Substitutions in a minibinder against a bacterial plasmid stabilization protein

The binder covers a mostly helical surface of its target, a bacterial plasmid stabilization protein. Tyrosines, leucines, a valine and a proline offer nonpolar contact there, alongside several acidic side chains.

Target sequence: MTRRIVYSPRAREQLTDLYTWIADESGFPDRAENYVTAILDYCDDLATFPFIGVARDDFRPGLRTLGFRKRVVIAFAVTAETVDVLGIYYGGRDYESLIMGEAE

The binder has 90 residues and meets this surface mainly through its third helix.

Starting sequence: DDEEAERLLNDAEALKRFAIRTNEEVLREYADVLTPEEKRFLKFNIRFLRIAIRLNIGPTDEKSMREFLPNHREVLDYLEREAERRRRAQ

This is the structural model for those sequences.
Amino acid sequence: MTRRIVYSPRAREQLTDLYTWIADESGFPDRAENYVTAILDYCDDLATFPFIGVARDDFRPGLRTLGFRKRVVIAFAVTAETVDVLGIYYGGRDYESLIMGEAE
Amino acid sequence: DDEEAERLLNDAEALKRFAIRTNEEVLREYADVLTPEEKRFLKFNIRFLRIAIRLNIGPTDEKSMREFLPNHREVLDYLEREAERRRRAQ
């Protein structure tokens, strides 16, 4: 069977913050839902194709990253049964420094 | 109602789907008298709750669910009363 997608507490918080940010900035909650849903749908593809994106073992053993629409980096790890979404980083920020701090 | 409330307090997804349906009902029933801000508020809740179901986030524990349901009802009751008042003033 395909792997299950699991969102970490941090990833869930980042996605709700992104929803709220887009809804407030645009004034249109439907735009916020559409954008966040597109990220979730893209993450769902990892259940079937978990090894797309870039292996980043240089930063953290087992870490992989995948870009979404230029502004988002999805950080995740793959186990035998799950794809663990570790974080969602928006805005082209230096996600590498953020991931390194979380791992410590 | 007591049976439904108890069932909803034991099923976080069902509670969120109930909240979506009731927001949609108010939005539909009172579309002609709700303000743009009230419509945006209801739409914000509907859209956020759909995301919350997919992420399995709050309300999810018994404490948060017990707080959510009466607060949800109070807000919708307020919006309905204001909408009915405006309708009578027409």

Every structure and every effect on binding described here is computed rather than measured. Each round alters the incumbent, the best design so far, and is judged against it. Substitutions are always in the binder.

Problem 1. In the third helix, F44 lies against the target's Y19, A23 and P29, and its backbone hydrogen-bonds to Y19. In which direction does F44R push predicted binding?

Solution. Sharply downward, so the starting design stays. The variant cannot be placed reliably on the target, leaving its contacts unknown. A flexible, charged arginine is probably a poor replacement for a flat ring on this largely nonpolar patch.

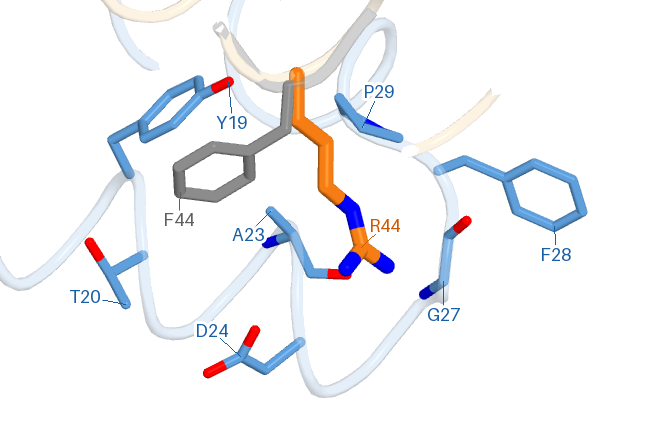
F44R overlaid on the incumbent's pose, with the old side chain gray, the new one orange, and target residues including Y19, A23 and P29 blue. Each close-up shows one of several predicted models, with close polar atoms joined by dashes; only those that persist from model to model count as bonds in the text.

Problem 2. Farther along that helix, R54 rests on the target's L40 and forms salt bridges with D41 and D44. Is the modelled effect of R54F on affinity enhancing, neutral or detrimental?

Solution. Strongly detrimental, and R54 is kept. No dependable bound arrangement emerges. Phenylalanine could in principle cover a leucine, but it cannot pair with aspartates, which suggests that the salt bridges matter.

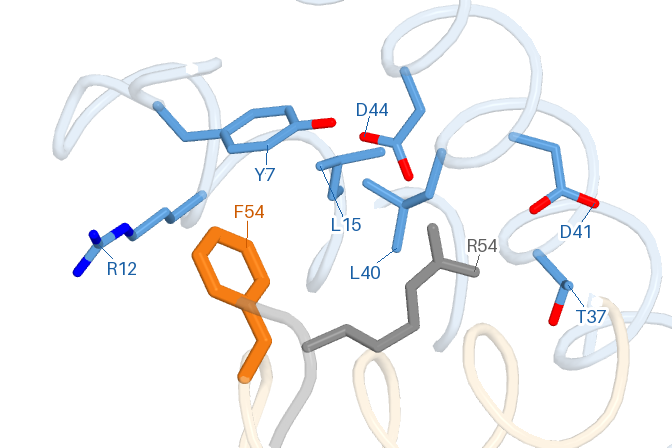
R54F beside target residues L40, D41 and D44.

Problem 3. Midway along the helix, R47 touches the target's Y19, P29 and D30 and makes a salt bridge with E33. How does R47H affect the computed favourability of binding?

Solution. It goes up greatly, and this variant becomes the incumbent. H47 keeps the same neighbours and exchanges the salt bridge for a hydrogen bond to E33. The contacts alone do not explain so large a gain; perhaps the long arginine fits awkwardly here.

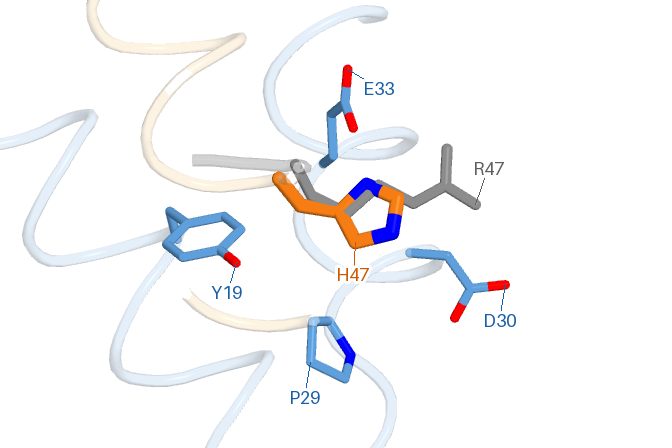
R47H among target residues Y19, P29, D30 and E33.

Problem 4. H47 now touches the target's Y19, P29, D30 and E33, while the binder's D1, at the chain's start, and E67, in the fourth helix, make no lasting target contact. Is D1G+H47G+E67R a gain or a loss for predicted binding?

Solution. Seemingly a gain, and all three substitutions are carried forward. G47 only grazes Y19 and E33, the binder's R50 and I51 stop packing against E33, and G1 and R67 stay out of the interface. Less bulk at position 47 may again help, but the credit cannot be assigned to one substitution.

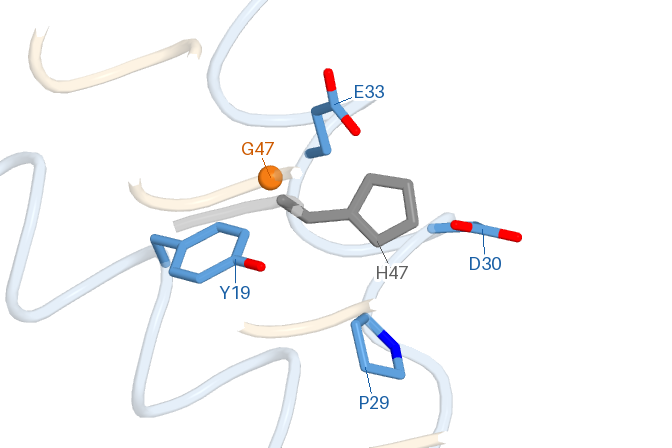
H47G with target residues Y19, P29, D30 and E33.

Problem 5. Near the end of the third helix, L55 nestles against the target's Y7, R12 and L15. What is the predicted verdict on L55K?

Solution. Severely detrimental, so L55 remains. The model finds no trustworthy placement for the variant. Lysine would probably bring its charge into a greasy site, close to the like charge of R12.

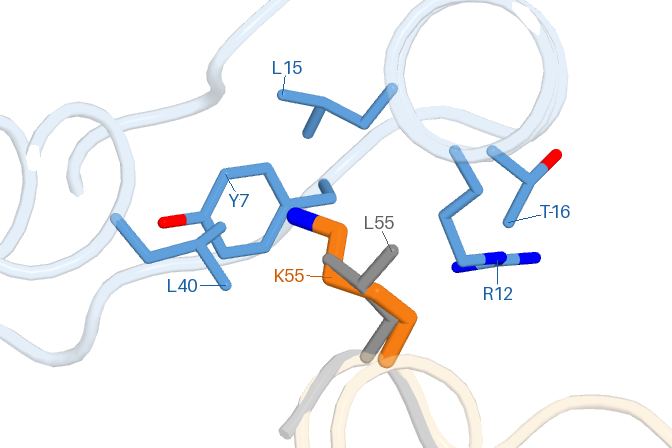
L55K overlaid on the incumbent's pose, near target residues Y7, R12 and L15.

Problem 6. Earlier in that helix, R40 touches the target's G27, K43 touches P29, and F44 covers Y19, T20, A23 and P29. Does R40A+K43R+F44R cost anything in expected binding?

Solution. Yes, it weakens, and the incumbent stands. A40 brushes P29, R43 rests on it, and the binder's R50 regains its packing against E33. R44 keeps the backbone hydrogen bond and finds a salt bridge with the target's D24, but packs only against P29. The new ion pair apparently fails to repay the lost ring, although the other substitutions may contribute.

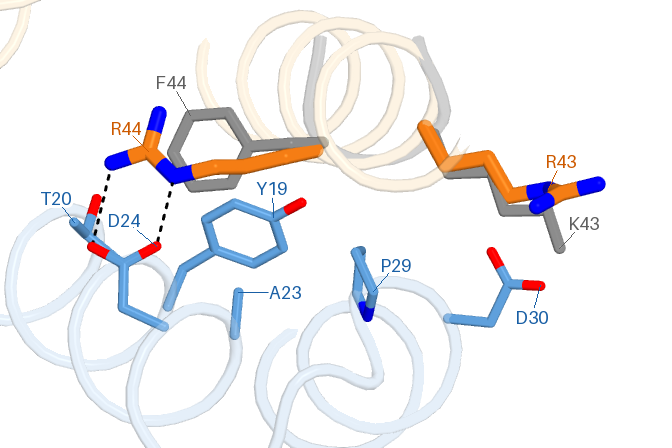
K43R and F44R near target residues Y19, A23, D24 and P29.

Problem 7. On the same helix, F48 contacts the target's T16 and Y19, I51 contacts Y19 and V36, and L55 contacts Y7, R12 and L15. Which way does F48N+I51H+L55I move modelled binding?

Solution. Steeply downward, and nothing is kept. N48 loses T16 and the backbone hydrogen bond to Y19, while the binder's R40 and F44 let go of G27 and T20 respectively. H51 gains hydrogen bonds to the target's T37 and E33 backbone, and I55 adds L40 to leucine's partners. Burying polar groups at 48 and 51 may cost more than the new bonds return, though neither substitution is isolated.

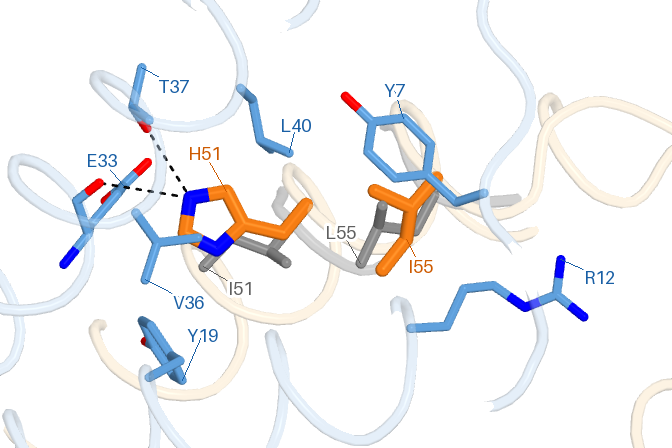
I51H and L55I with target residues including Y7, R12, E33, T37 and L40.

Problem 8. F48 leans on the target's T16 and Y19, with its backbone hydrogen-bonded to Y19. How would you classify F48R for predicted affinity: enhancing, neutral or detrimental?

Solution. Detrimental, so the incumbent is unchanged. R48 preserves the interactions with Y19 but no longer touches T16. The site seems to prefer a nonpolar side chain that spans both residues.

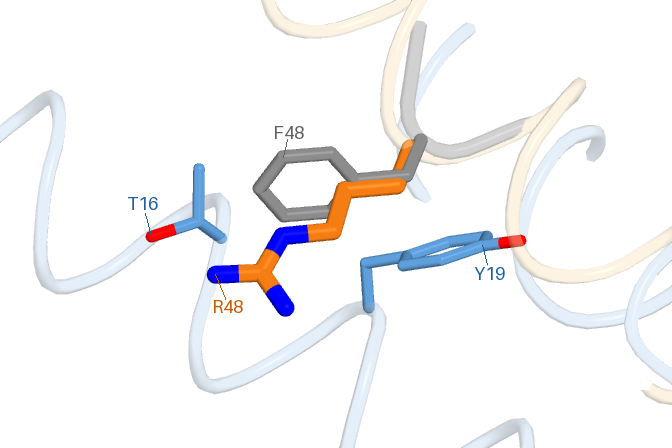
F48R beside target residues T16 and Y19.

Problem 9. R40 meets the target's G27, F44 covers Y19, T20, A23 and P29, and R54 lies on L40 while pairing with D41 and D44. What happens to the computed favourability of binding with R40Y+F44S+R54K?

Solution. It falls a long way, and the variant is set aside. Y40 touches G27 and P29 and hydrogen-bonds to the target's D24, but S44 packs against P29 alone. K54 keeps L40 and loses the salt bridges despite its positive charge, perhaps because lysine lacks arginine's reach and broad hydrogen-bonding head. The losses at 44 and 54 could both contribute.

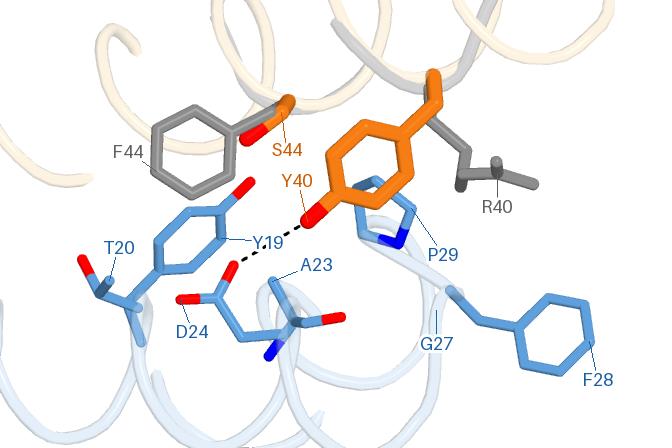
R40Y and F44S near target residues Y19, D24, G27 and P29.

Problem 10. F48 sits against the target's T16 and Y19, whereas R67 and P70, in the binder's fourth helix, have no persistent target contact. In your view, is F48M+R67E+P70R a gain or a loss for modelled binding?

Solution. Apparently a gain, giving a new incumbent with glutamate restored at 67. M48 retains both partners and the backbone hydrogen bond, and the binder's L55 now also reaches the target's L40. Flexible, nonpolar methionine may let the helix settle more comfortably. E67 and R70 remain outside the interface, but their indirect effects cannot be excluded.

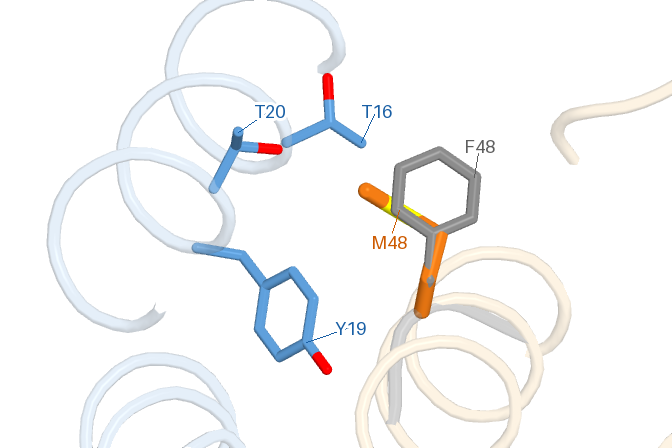
F48M beside target residues T16, Y19 and T20.

Problem 11. F44 covers the target's Y19, T20, A23 and P29, and L55 meets Y7, R12, L15 and L40. The binder's I57, in the loop after the third helix, touches R12. What verdict does the prediction give on F44D+L55E+I57R?

Solution. Heavily detrimental, and the incumbent stays. There is no credible complex to inspect. Charging three nonpolar contact residues probably makes them costly to withdraw from water, though their shares cannot be separated.

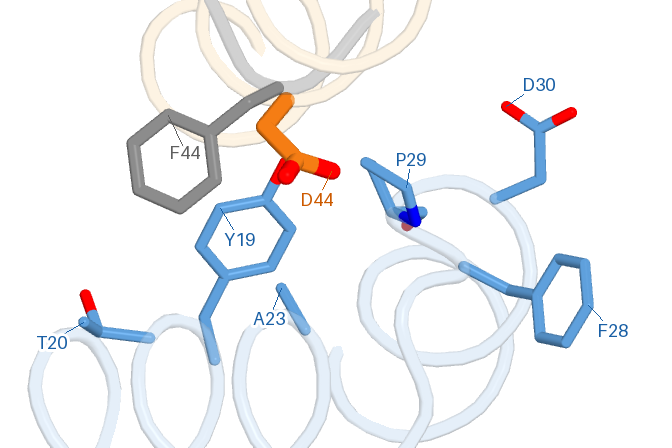
F44D overlaid on the incumbent's pose, near target residues Y19, T20, A23 and P29.

Problem 12. K43 rests on the target's P29, F44 on Y19, T20, A23 and P29, and I57 on R12. Does K43A+F44Y+I57V cost us any predicted binding?

Solution. No, it roughly holds, but the incumbent is not displaced. A43 and V57 keep their predecessors' partners. Y44 preserves the ring's contacts and adds a hydrogen bond to T20, with no evident net benefit in this combination. An aromatic ring seems to be what position 44 needs.

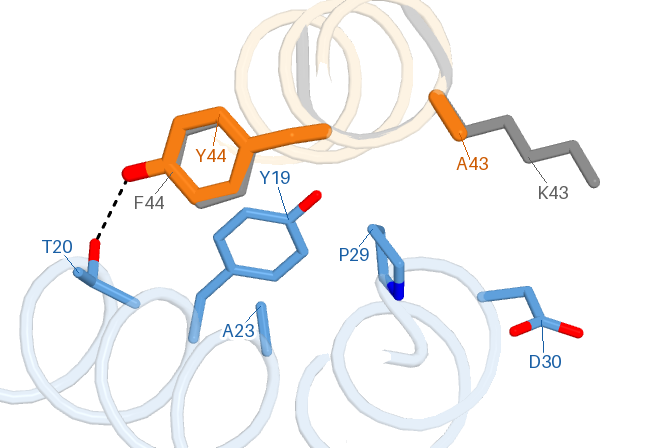
K43A and F44Y with target residues Y19, T20, A23 and P29.

Problem 13. F44 occupies its patch around the target's Y19 and A23, G47 skims Y19 and E33, and M48 contacts T16 and Y19. In which direction does F44R+G47R+M48F push expected binding?

Solution. Far downward, so none is adopted. The binder's position on the target is too uncertain to read contacts. The result fits earlier rounds: F44R was harmful alone, arginine at 47 trailed histidine, and M48F undoes part of round 10.

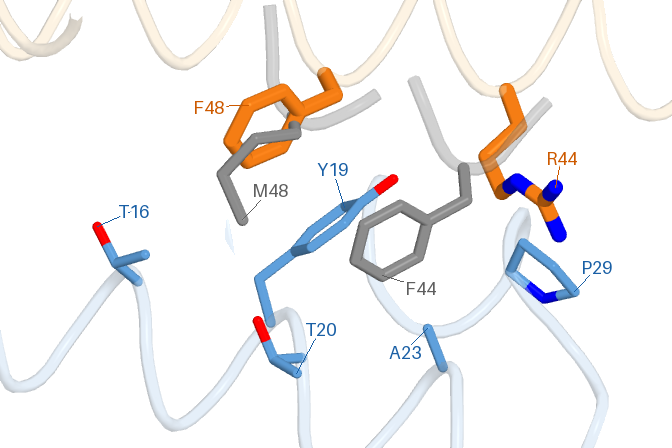
F44R and M48F near target residues T16, Y19, A23 and P29.

Problem 14. In the incumbent, R40 only brushes the target's G27 and P29, K43 touches P29, and L55 meets Y7, R12, L15 and L40. Is R40I+K43I+L55I enhancing, neutral or detrimental for computed affinity?

Solution. About neutral, and the incumbent remains. I40 and I43 both lie against P29, while I55 keeps leucine's partners and adds a hydrogen bond from its backbone to R12. Isoleucine appears acceptable at 55, which points to positions 48 and 51 as the likelier trouble in round 7.

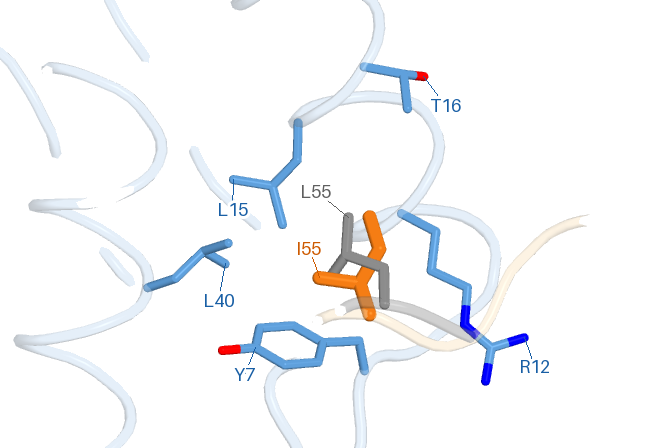
L55I among target residues Y7, R12, L15 and L40.

Problem 15. The ring of F44 spreads over the target's Y19, T20, A23 and P29. How is the modelled favourability of binding affected by F44S alone?

Solution. It goes down, and F44 is retained. S44 keeps the backbone hydrogen bond to Y19 and the contact with P29, but gives up packing against Y19, T20 and A23. Since the backbone bond survives, the penalty probably reflects the surface that serine is too small to cover.

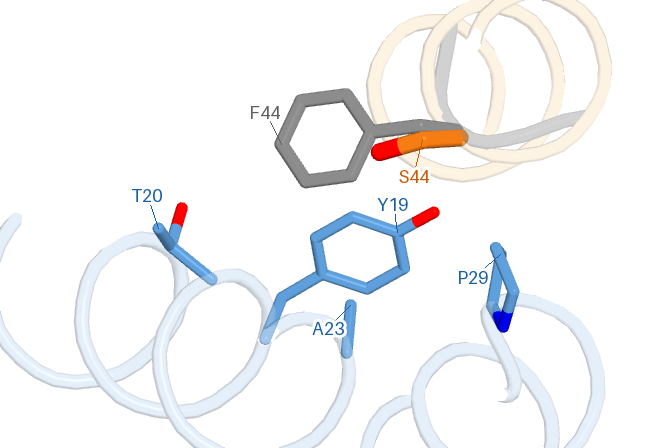
F44S beside target residues Y19, T20, A23 and P29.

Problem 16. R40 lightly touches the target's G27 and P29, K43 rests on P29, and R50, also in the third helix, forms a salt bridge with E33. Is R40L+K43D+R50N a gain or a loss for predicted binding?

Solution. Seemingly neither, so the incumbent holds. L40 and D43 of the binder both contact P29, and N50 lies against E33 and hydrogen-bonds to it. Even with a charge reversal at 43, little changes, suggesting that these positions do not depend on positive charge.

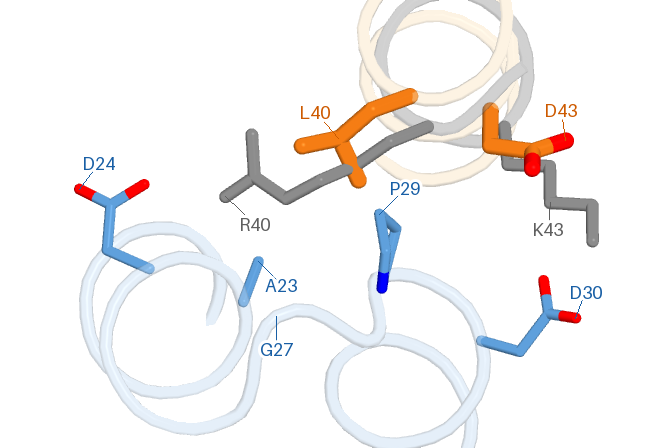
R40L and K43D near target residues D24, G27, P29 and D30.

The best design overall comes from round 10. It differs from the start by D1G+R47G+F48M+P70R, is predicted to bind far better, and has a confidently modelled interface.

Final sequence: GDEEAERLLNDAEALKRFAIRTNEEVLREYADVLTPEEKRFLKFNIGMLRIAIRLNIGPTDEKSMREFLRNHREVLDYLEREAERRRRAQ

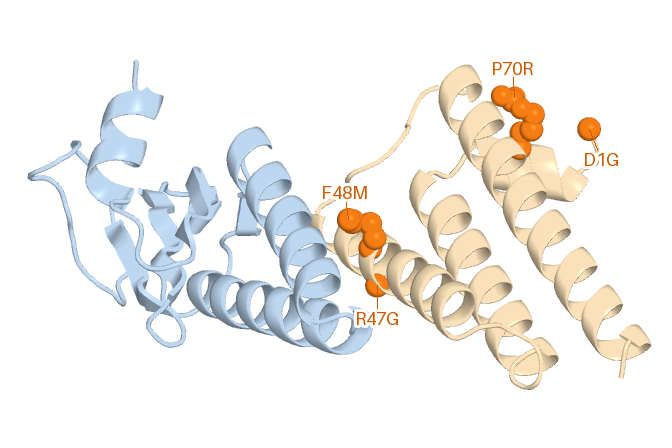
The whole final complex, with the target pale blue, the binder pale orange, and side chains that differ from the start shown as orange spheres.

For this target, the predictions favor a helix with a nonpolar stripe at binder positions 44, 48, 51 and 55. Position 44 suits an aromatic ring covering the target's Y19, T20, A23 and P29. Position 48 suits a nonpolar side chain reaching T16 and Y19, methionine in the best design, and position 55 suits leucine or isoleucine against Y7, R12, L15 and L40. The binder's I51, on Y19 and V36, and I57, on R12, complete the packing, though neither is varied alone. Beside the stripe, arginine is favored at 54, where it pairs with the target's D41 and D44.

Binder position 47 fares better with histidine or glycine, while 40, 43 and 50 tolerate change. The predictions argue against arginine at 47, charge at 44, 48 or 55, a small polar residue at 44, and giving up nonpolar packing for an extra hydrogen bond or salt bridge.